The target is a bacterial cytidine deaminase: MSIKIDTLIIKSKDVLKNSYSKYSNFKVGASVLGDNGKVYVGTNIENSSYGLTICAERVAIFSAVSDGVKLINKLVLTSEEDNYITPCGACRQVLSEFSNKYTEIILVNKKGEFIIKTVEELLPLAFKI

The starting binder is a nanobody, numbered sequentially along its chain: EVQLQESGGGLVQAGGSLRLSCAASGSTLSDLSTGWYRQAPGKQREVVAVILTSGSTIYVDSVKGRFTISRDNAKNTVYLQMNSLKPEDTAVYYCNVEDNDDEDFEEWGKGTLVTVSS

Here is the predicted structure of the unmutated complex.
Amino acid sequence: MSIKIDTLIIKSKDVLKNSYSKYSNFKVGASVLGDNGKVYVGTNIENSSYGLTICAERVAIFSAVSDGVKLINKLVLTSEEDNYITPCGACRQVLSEFSNKYTEIILVNKKGEFIIKTVEELLPLAFKI
Amino acid sequence: EVQLQESGGGLVQAGGSLRLSCAASGSTLSDLSTGWYRQAPGKQREVVAVILTSGSTIYVDSVKGRFTISRDNAKNTVYLQMNSLKPEDTAVYYCNVEDNDDEDFEEWGKGTLVTVSS
Repeated sequence: MSIKIDTLIIKSKDVLKNSYSKYSNFKVGASVLGDNGKVYVGTNIENSSYGLTICAERVAIFSAVSDGVKLINKLVLTSEEDNYITPCGACRQVLSEFSNKYTEIILVNKKGEFIIKTVEELLPLAFKI
Repeated sequence: EVQLQESGGGLVQAGGSLRLSCAASGSTLSDLSTGWYRQAPGKQREVVAVILTSGSTIYVDSVKGRFTISRDNAKNTVYLQMNSLKPEDTAVYYCNVEDNDDEDFEEWGKGTLVTVSS
């Protein structure tokens, strides 16, 4: 049990309710704990041109970075699905830009159970310049 | 060494109120995040309410508007005011504390039983 993780899960579930997901009916909520100790949230915002869709985790990450966060300490991802959802490959690459080996990625199912992953586990041999 | 003592549990009829207390020794609760958690029979322990060091409060949906978490720094005590109690609120309630900077620091109370009869 962790108060920080439980707080992030609550906030992710709250923001998920604002999802703009009329094309998929798939609601996702995300929360980010930045290196400044602040929490940022995001939910998926779909577009009829699917390439313009913004994932929940990218909304949260970009909000954090726009507020001056340099390093993501924790990211929580929630949905309305029974199974754990994971970030897509593009979102894993975006996440890797603002993370380190201690960054925790918390994947939560509909029942509130969760698993914790590192960025390396999600994106092994990540592209780097 | 930090020790937490919960009190205020008991038997109450639906619609009633209880106030739980979590008194701490060996630490200053204003320097810690404090959570109230509950465990109903056959269920996993779940978060109910959190008060952060900043004083910010967070609640799960099932208790919003009915429960209030607060901290009294002079008494080094965190409270959970529970109003409009329902039978589904029946559980053992635990307080837990966590240090913002020490990932391994956490302490739990022994729990206090709340029974809400219909």

The site is the target's N-terminus and first helix. Met1, Ile3, Thr7 and Ile10 offer surface for packing, flanked by the charges of Lys4, Asp6, Lys11, Asp14 and Lys17. The nanobody meets it with both framework and CDR residues. All structures and changes in binding described here are computed, not measured. Each variant is built on and compared with the template, the best design up to that point.

The first variant changes the binder's valine 50 to methionine and glutamate 106 to valine. Val50, in CDR2, packs on the target's Ile3, while Glu106, in CDR3, grazes Met1. Predicted binding goes down. Met50 reaches the target's Asp6 and Thr7 as well as Ile3, the binder's Glu103 settles against Lys4, and Val106 has no steady partner. The longer methionine may crowd the helix, though losing the glutamate could also matter.

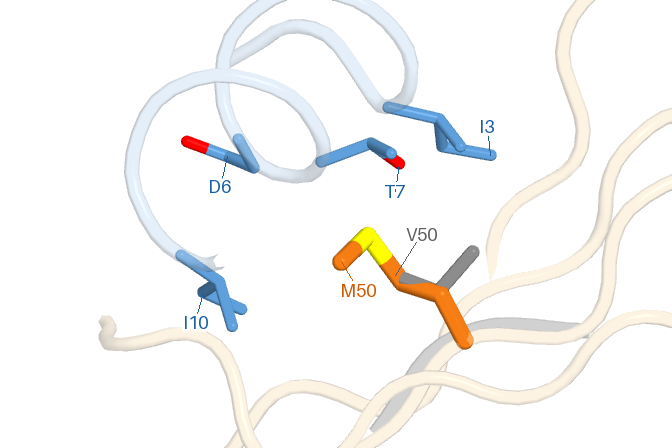
Valine 50 to methionine beside the target's Ile3, Asp6, Thr7 and Ile10, with the old side chain gray, the new one orange and target residues blue. Here and below, any dashes link polar atoms that lie close in one sampled model; the text follows the consensus of the predictions, so the two can differ.

Next, isoleucine 58 to glycine is paired with asparagine 100 to aspartate. Ile58, in CDR2, lies on the target's Thr7 and Ile10, and the backbone of Asn100, in CDR3, hydrogen-bonds to Lys4. The variant is likely a far looser binder than the template. No reliable binding pose emerges. Glycine removes a side chain that covers the helix, a plausible cause that cannot be separated from the added charge.

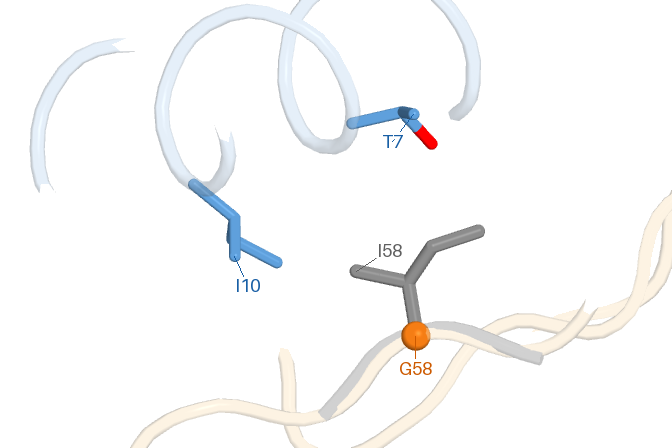
Isoleucine 58 to glycine, overlaid on the template's pose near the target's Thr7 and Ile10.

Valine 50 to tyrosine and isoleucine 58 to phenylalanine replace aliphatic residues that rest on the target's Ile3, Thr7 and Ile10. These substitutions are expected to leave a much weaker binder. The complex cannot be placed with confidence, perhaps because the rings need more room than the helix allows.

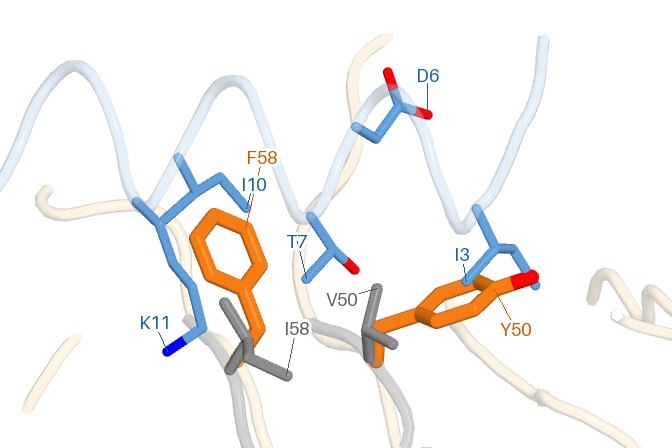
Isoleucine 58 to phenylalanine and valine 50 to tyrosine, overlaid on the template's pose near the target's Ile3, Asp6, Thr7, Ile10 and Lys11.

Serine 56 to glutamate, in CDR2, comes with glutamate 103 to aspartate, in CDR3. Neither original residue has a steady contact with the target. Predicted binding goes up. Glu56 forms a salt bridge with the target's Lys11, and Asp103 pairs with its Lys4 and Lys74, despite lying near the target's own Glu104. Matching lysines at the rim probably explains the gain, though each substitution's share is unknown. This variant becomes the template.

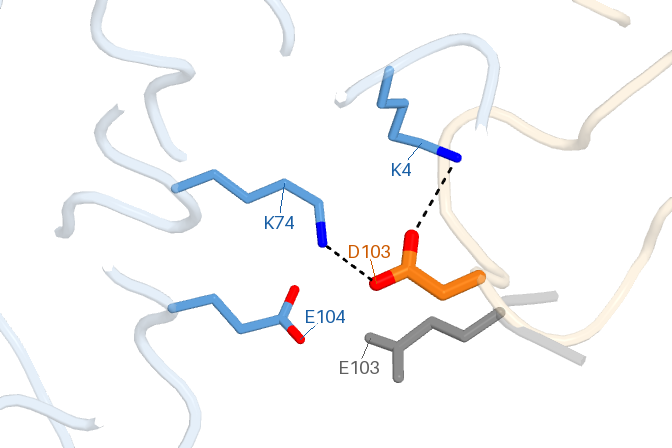
Glutamate 103 to aspartate with the target's Lys4, Lys74 and Glu104.

The following variant changes glutamate 56 to aspartate and tyrosine 59 to methionine. Glu56 pairs with the target's Lys11, and Tyr59, in CDR2, only brushes Ile10. The binder is likely looser than the template. Asp56 loses the salt bridge, Met59 stays marginal, and the binder's Asn96 now packs on Ile3. Aspartate keeps the charge but is one methylene shorter, which may leave the lysine out of reach.

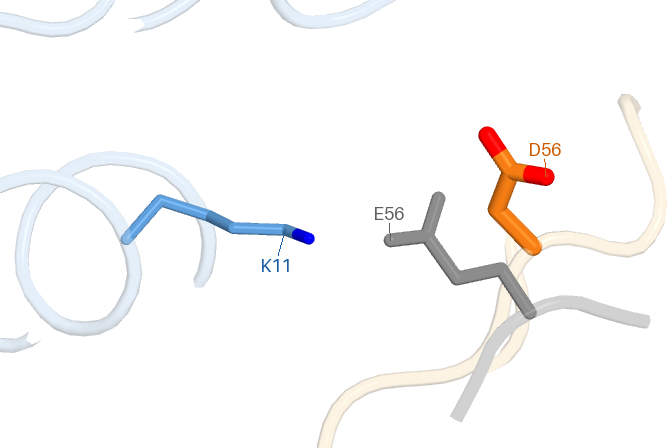
Glutamate 56 to aspartate near the target's Lys11.

Leucine 52 to aspartate and tyrosine 59 to threonine alter CDR2 residues in faint contact with the target's Thr7 and Ile10, respectively. The pair is predicted to make a much weaker binder. Asp52 finds no steady partner, and Thr59 still skims Ile10. The contacts do not explain so large a loss; the original residues may support the shape of CDR2.

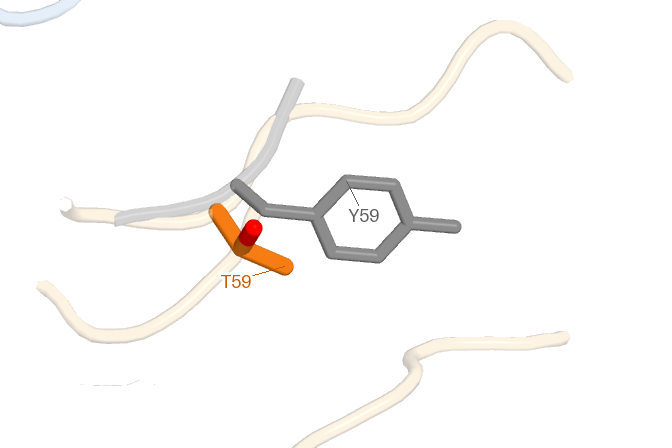
Tyrosine 59 to threonine, with no target residue close enough to be drawn.

Glycine 35 to phenylalanine, in CDR1, is combined with glutamate 106 to aspartate. Gly35 lies at the edge of contact with the target's Ile3, as Glu106 does with Met1. Computed binding falls sharply, and no dependable pose is found. The ring is the larger change and may fill space that the target's helix needs.

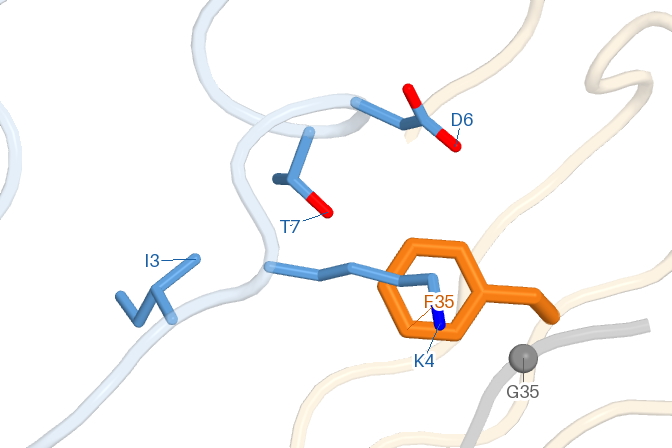
Glycine 35 to phenylalanine near the target's Ile3, Lys4, Asp6 and Thr7.

Serine 33 to leucine accompanies glutamate 98 to tyrosine. Ser33, in CDR1, packs on the target's Ile3. Glu98, in CDR3, hydrogen-bonds to Ser2 and the backbone of Ile3 and Lys4, and forms a salt bridge with Lys4. The variant is likely looser than the template. Both new residues pack on Ile3 and Lys4, but Glu98's polar bonds vanish, as do the binder's Arg45 contact with Met1 and Asp103 bridge to Lys74. Backbone NH groups at the start of a helix need acceptors, and packing is probably a poor replacement for a carboxylate there.

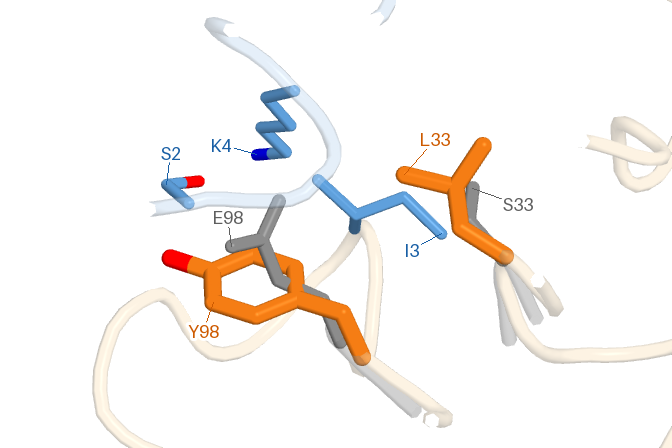
Glutamate 98 to tyrosine and serine 33 to leucine with the target's Ser2, Ile3 and Lys4.

Isoleucine 58 to leucine is tried with asparagine 96 to phenylalanine. In this template Ile58 covers the target's Thr7, Ile10 and Lys11, while Asn96, in CDR3, just reaches Ile3. The substitutions should leave a binder of about equal predicted strength. Leu58 keeps the same partners, and Phe96 packs on Met1 and Ile3. However, the binder's Glu98 loses its bond to Ser2 and Asp103 moves away from Lys74 and the target's Glu104, so gains and losses may cancel. The template is unchanged.

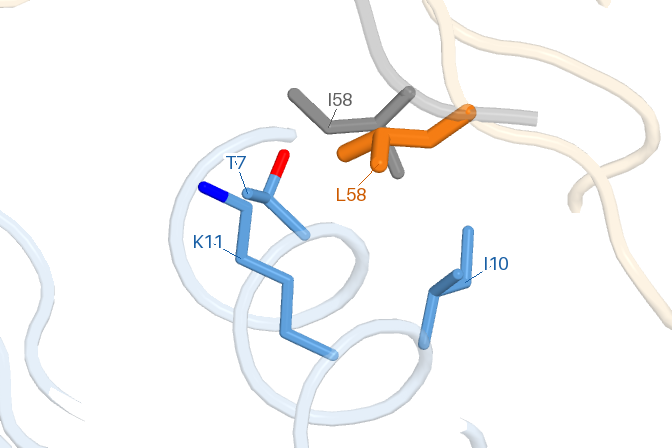
Isoleucine 58 to leucine against the target's Thr7, Ile10 and Lys11.

Another variant takes asparagine 96 to arginine and aspartate 103 to leucine. Asn96 grazes the target's Ile3, and Asp103 bridges to Lys4 and Lys74. Predicted binding drops steeply. Arg96 hydrogen-bonds to the backbone of Met1 and packs on Ser2 and Ile3, but Leu103 has no lasting contact. Removing an acid and adding a base probably suits this lysine-bearing end of the site poorly.

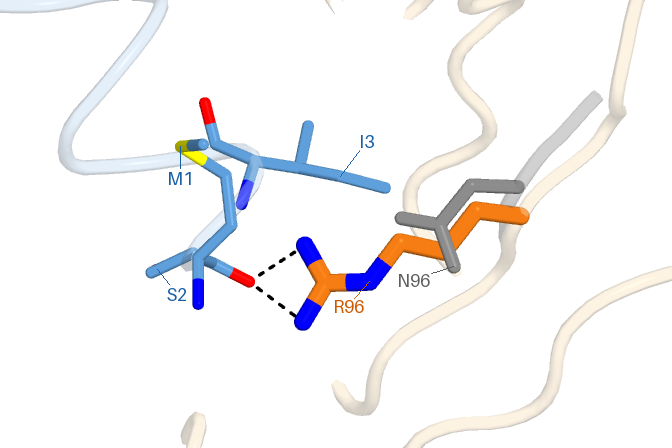
Asparagine 96 to arginine with the target's Met1, Ser2 and Ile3.

Glutamate 98 to methionine is joined by asparagine 100 to glycine. Glu98 caps the start of the target's helix, and Asn100 here only brushes Lys4. The binder is likely far looser than the template. Met98 packs on Ile3 and Lys4 without the hydrogen bonds or salt bridge, and Gly100 remains peripheral. As with tyrosine, the missing carboxylate is a likely cause, and glycine may also loosen the loop.

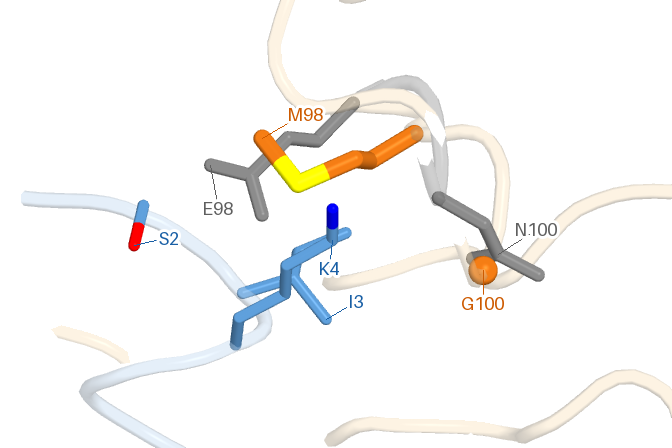
Glutamate 98 to methionine and asparagine 100 to glycine near the target's Ser2, Ile3 and Lys4.

Valine 50 to proline and leucine 52 to isoleucine change a residue packed on the target's Ile3 and one lightly touching Thr7. The result is expected to bind about as well as the template. Pro50 meets Ile3, Thr7 and Ile10, and Ile52 meets Thr7 and Val39. Meanwhile the binder's Ser33 leaves Ile3, and Glu98 loses its bond to that residue's backbone. Compact side chains seem to fit here without net gain, and the template stays.

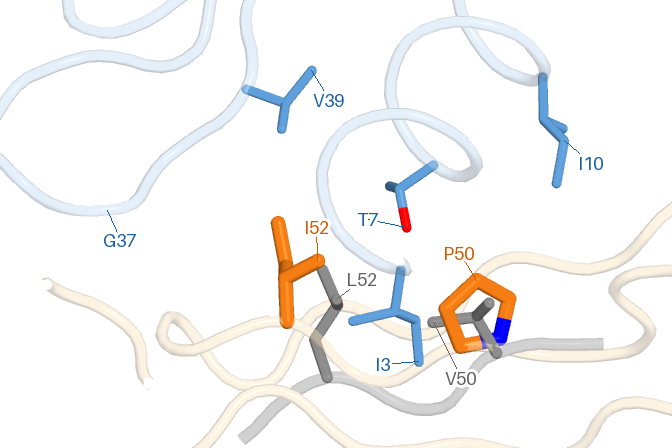
Valine 50 to proline and leucine 52 to isoleucine among the target's Ile3, Thr7, Ile10, Gly37 and Val39.

Isoleucine 58 to leucine returns, now with asparagine 100 to proline. Ile58 rests on the target's Thr7, Ile10 and Lys11, and Asn100 is barely in contact with Lys4. Predicted binding rises. Leu58 preserves the packing, and the backbone of Pro100 hydrogen-bonds to Lys4, although the binder's Glu98 no longer packs on Ser2. Proline may hold CDR3 in a suitable shape, but neither substitution is tested alone. Both are carried into the new template.

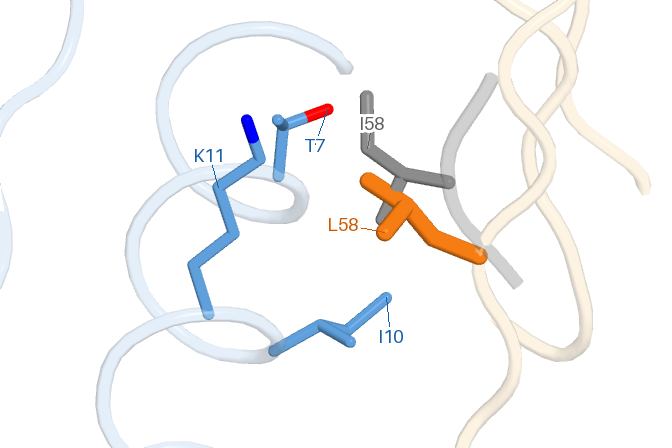
Isoleucine 58 to leucine beside the target's Thr7, Ile10 and Lys11.

Glycine 35 to phenylalanine is now paired with valine 97 to methionine, in CDR3. Both original residues graze the target's Ile3. The variant is likely far looser than the template. The pose shifts: Phe35 packs on Lys4, and Met97 has no steady contact. The binder's Asn96 and Glu106 engage Lys4, but Ser33 loses Ile3 and Tyr37 loses both Met1 and Ile3. Both Phe35 variants fare badly, suggesting that the ring displaces the helix.

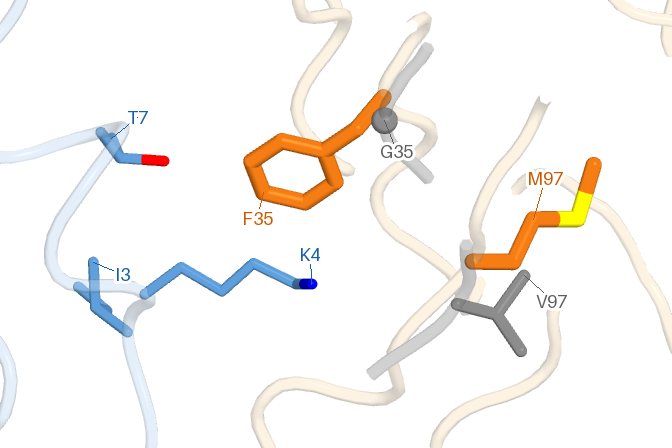
Glycine 35 to phenylalanine and valine 97 to methionine near the target's Ile3, Lys4 and Thr7.

Serine 33 to threonine and tyrosine 59 to threonine alter a residue packed on the target's Ile3 and one skimming Ile10. They are predicted to leave a weaker binder. The same contacts persist and offer no explanation. Every variant that replaces Tyr59 loses ground, hinting at a structural role, though each also carries another substitution.

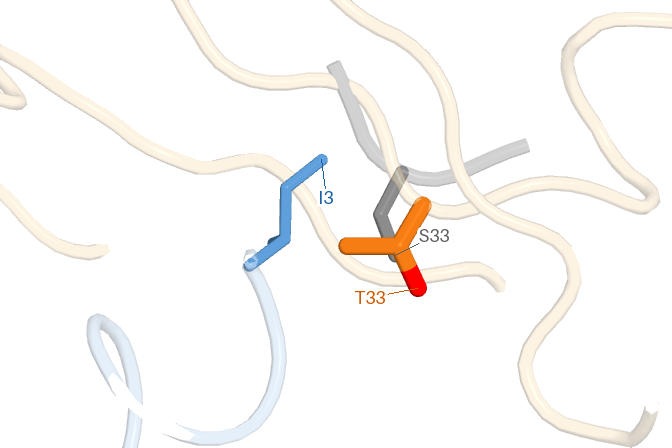
Serine 33 to threonine against the target's Ile3.

The best design overall carries Glu56, Leu58, Pro100 and Asp103. It is predicted to bind far better than the starting nanobody, with moderate confidence in the modelled interface. Its sequence is: EVQLQESGGGLVQAGGSLRLSCAASGSTLSDLSTGWYRQAPGKQREVVAVILTSGETLYVDSVKGRFTISRDNAKNTVYLQMNSLKPEDTAVYYCNVEDPDDDDFEEWGKGTLVTVSS

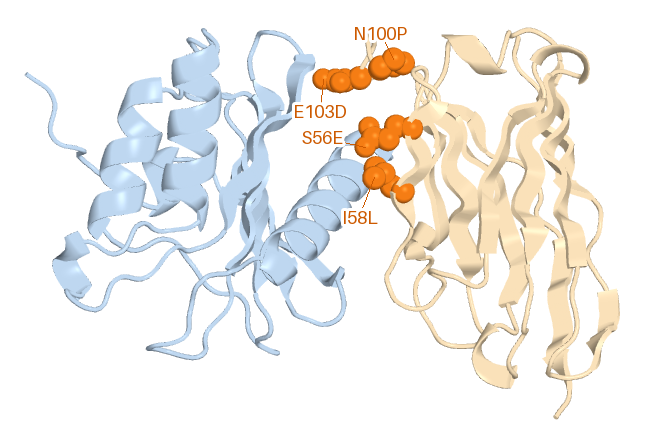
The final complex, with the target pale blue, the binder pale orange and side chains that differ from the start as orange spheres.

The predictions favor a close fit along the target's helix, with acids at its edges. On the binder, this means small residues at 33 and 35 and a compact one at 50 around the target's Ile3, and leucine or isoleucine at 58 over Thr7, Ile10 and Lys11. Glutamate at 98 caps the helix, glutamate at 56 reaches Lys11, and aspartate at 103 and the backbone of proline at 100 engage Lys4.

The binder's framework supplies further contacts, which no variant alters. Tyr37, Arg45 and Trp108 pack on the target's Met1, Tyr37 hydrogen-bonds to Asp6, and Val47 and Val60 rest on Asp6 and Ile10, respectively. Asp61 and Lys64 pair with the target's Lys17 and Asp14.

Because the substitutions come in pairs, the cautions are inferences. The predictions disfavor bulk at binder positions 35 and 50, glycine or a ring at 58, a shorter acid at 56, loss of the acid at 98 or 103, charge at 52 and replacement of Tyr59.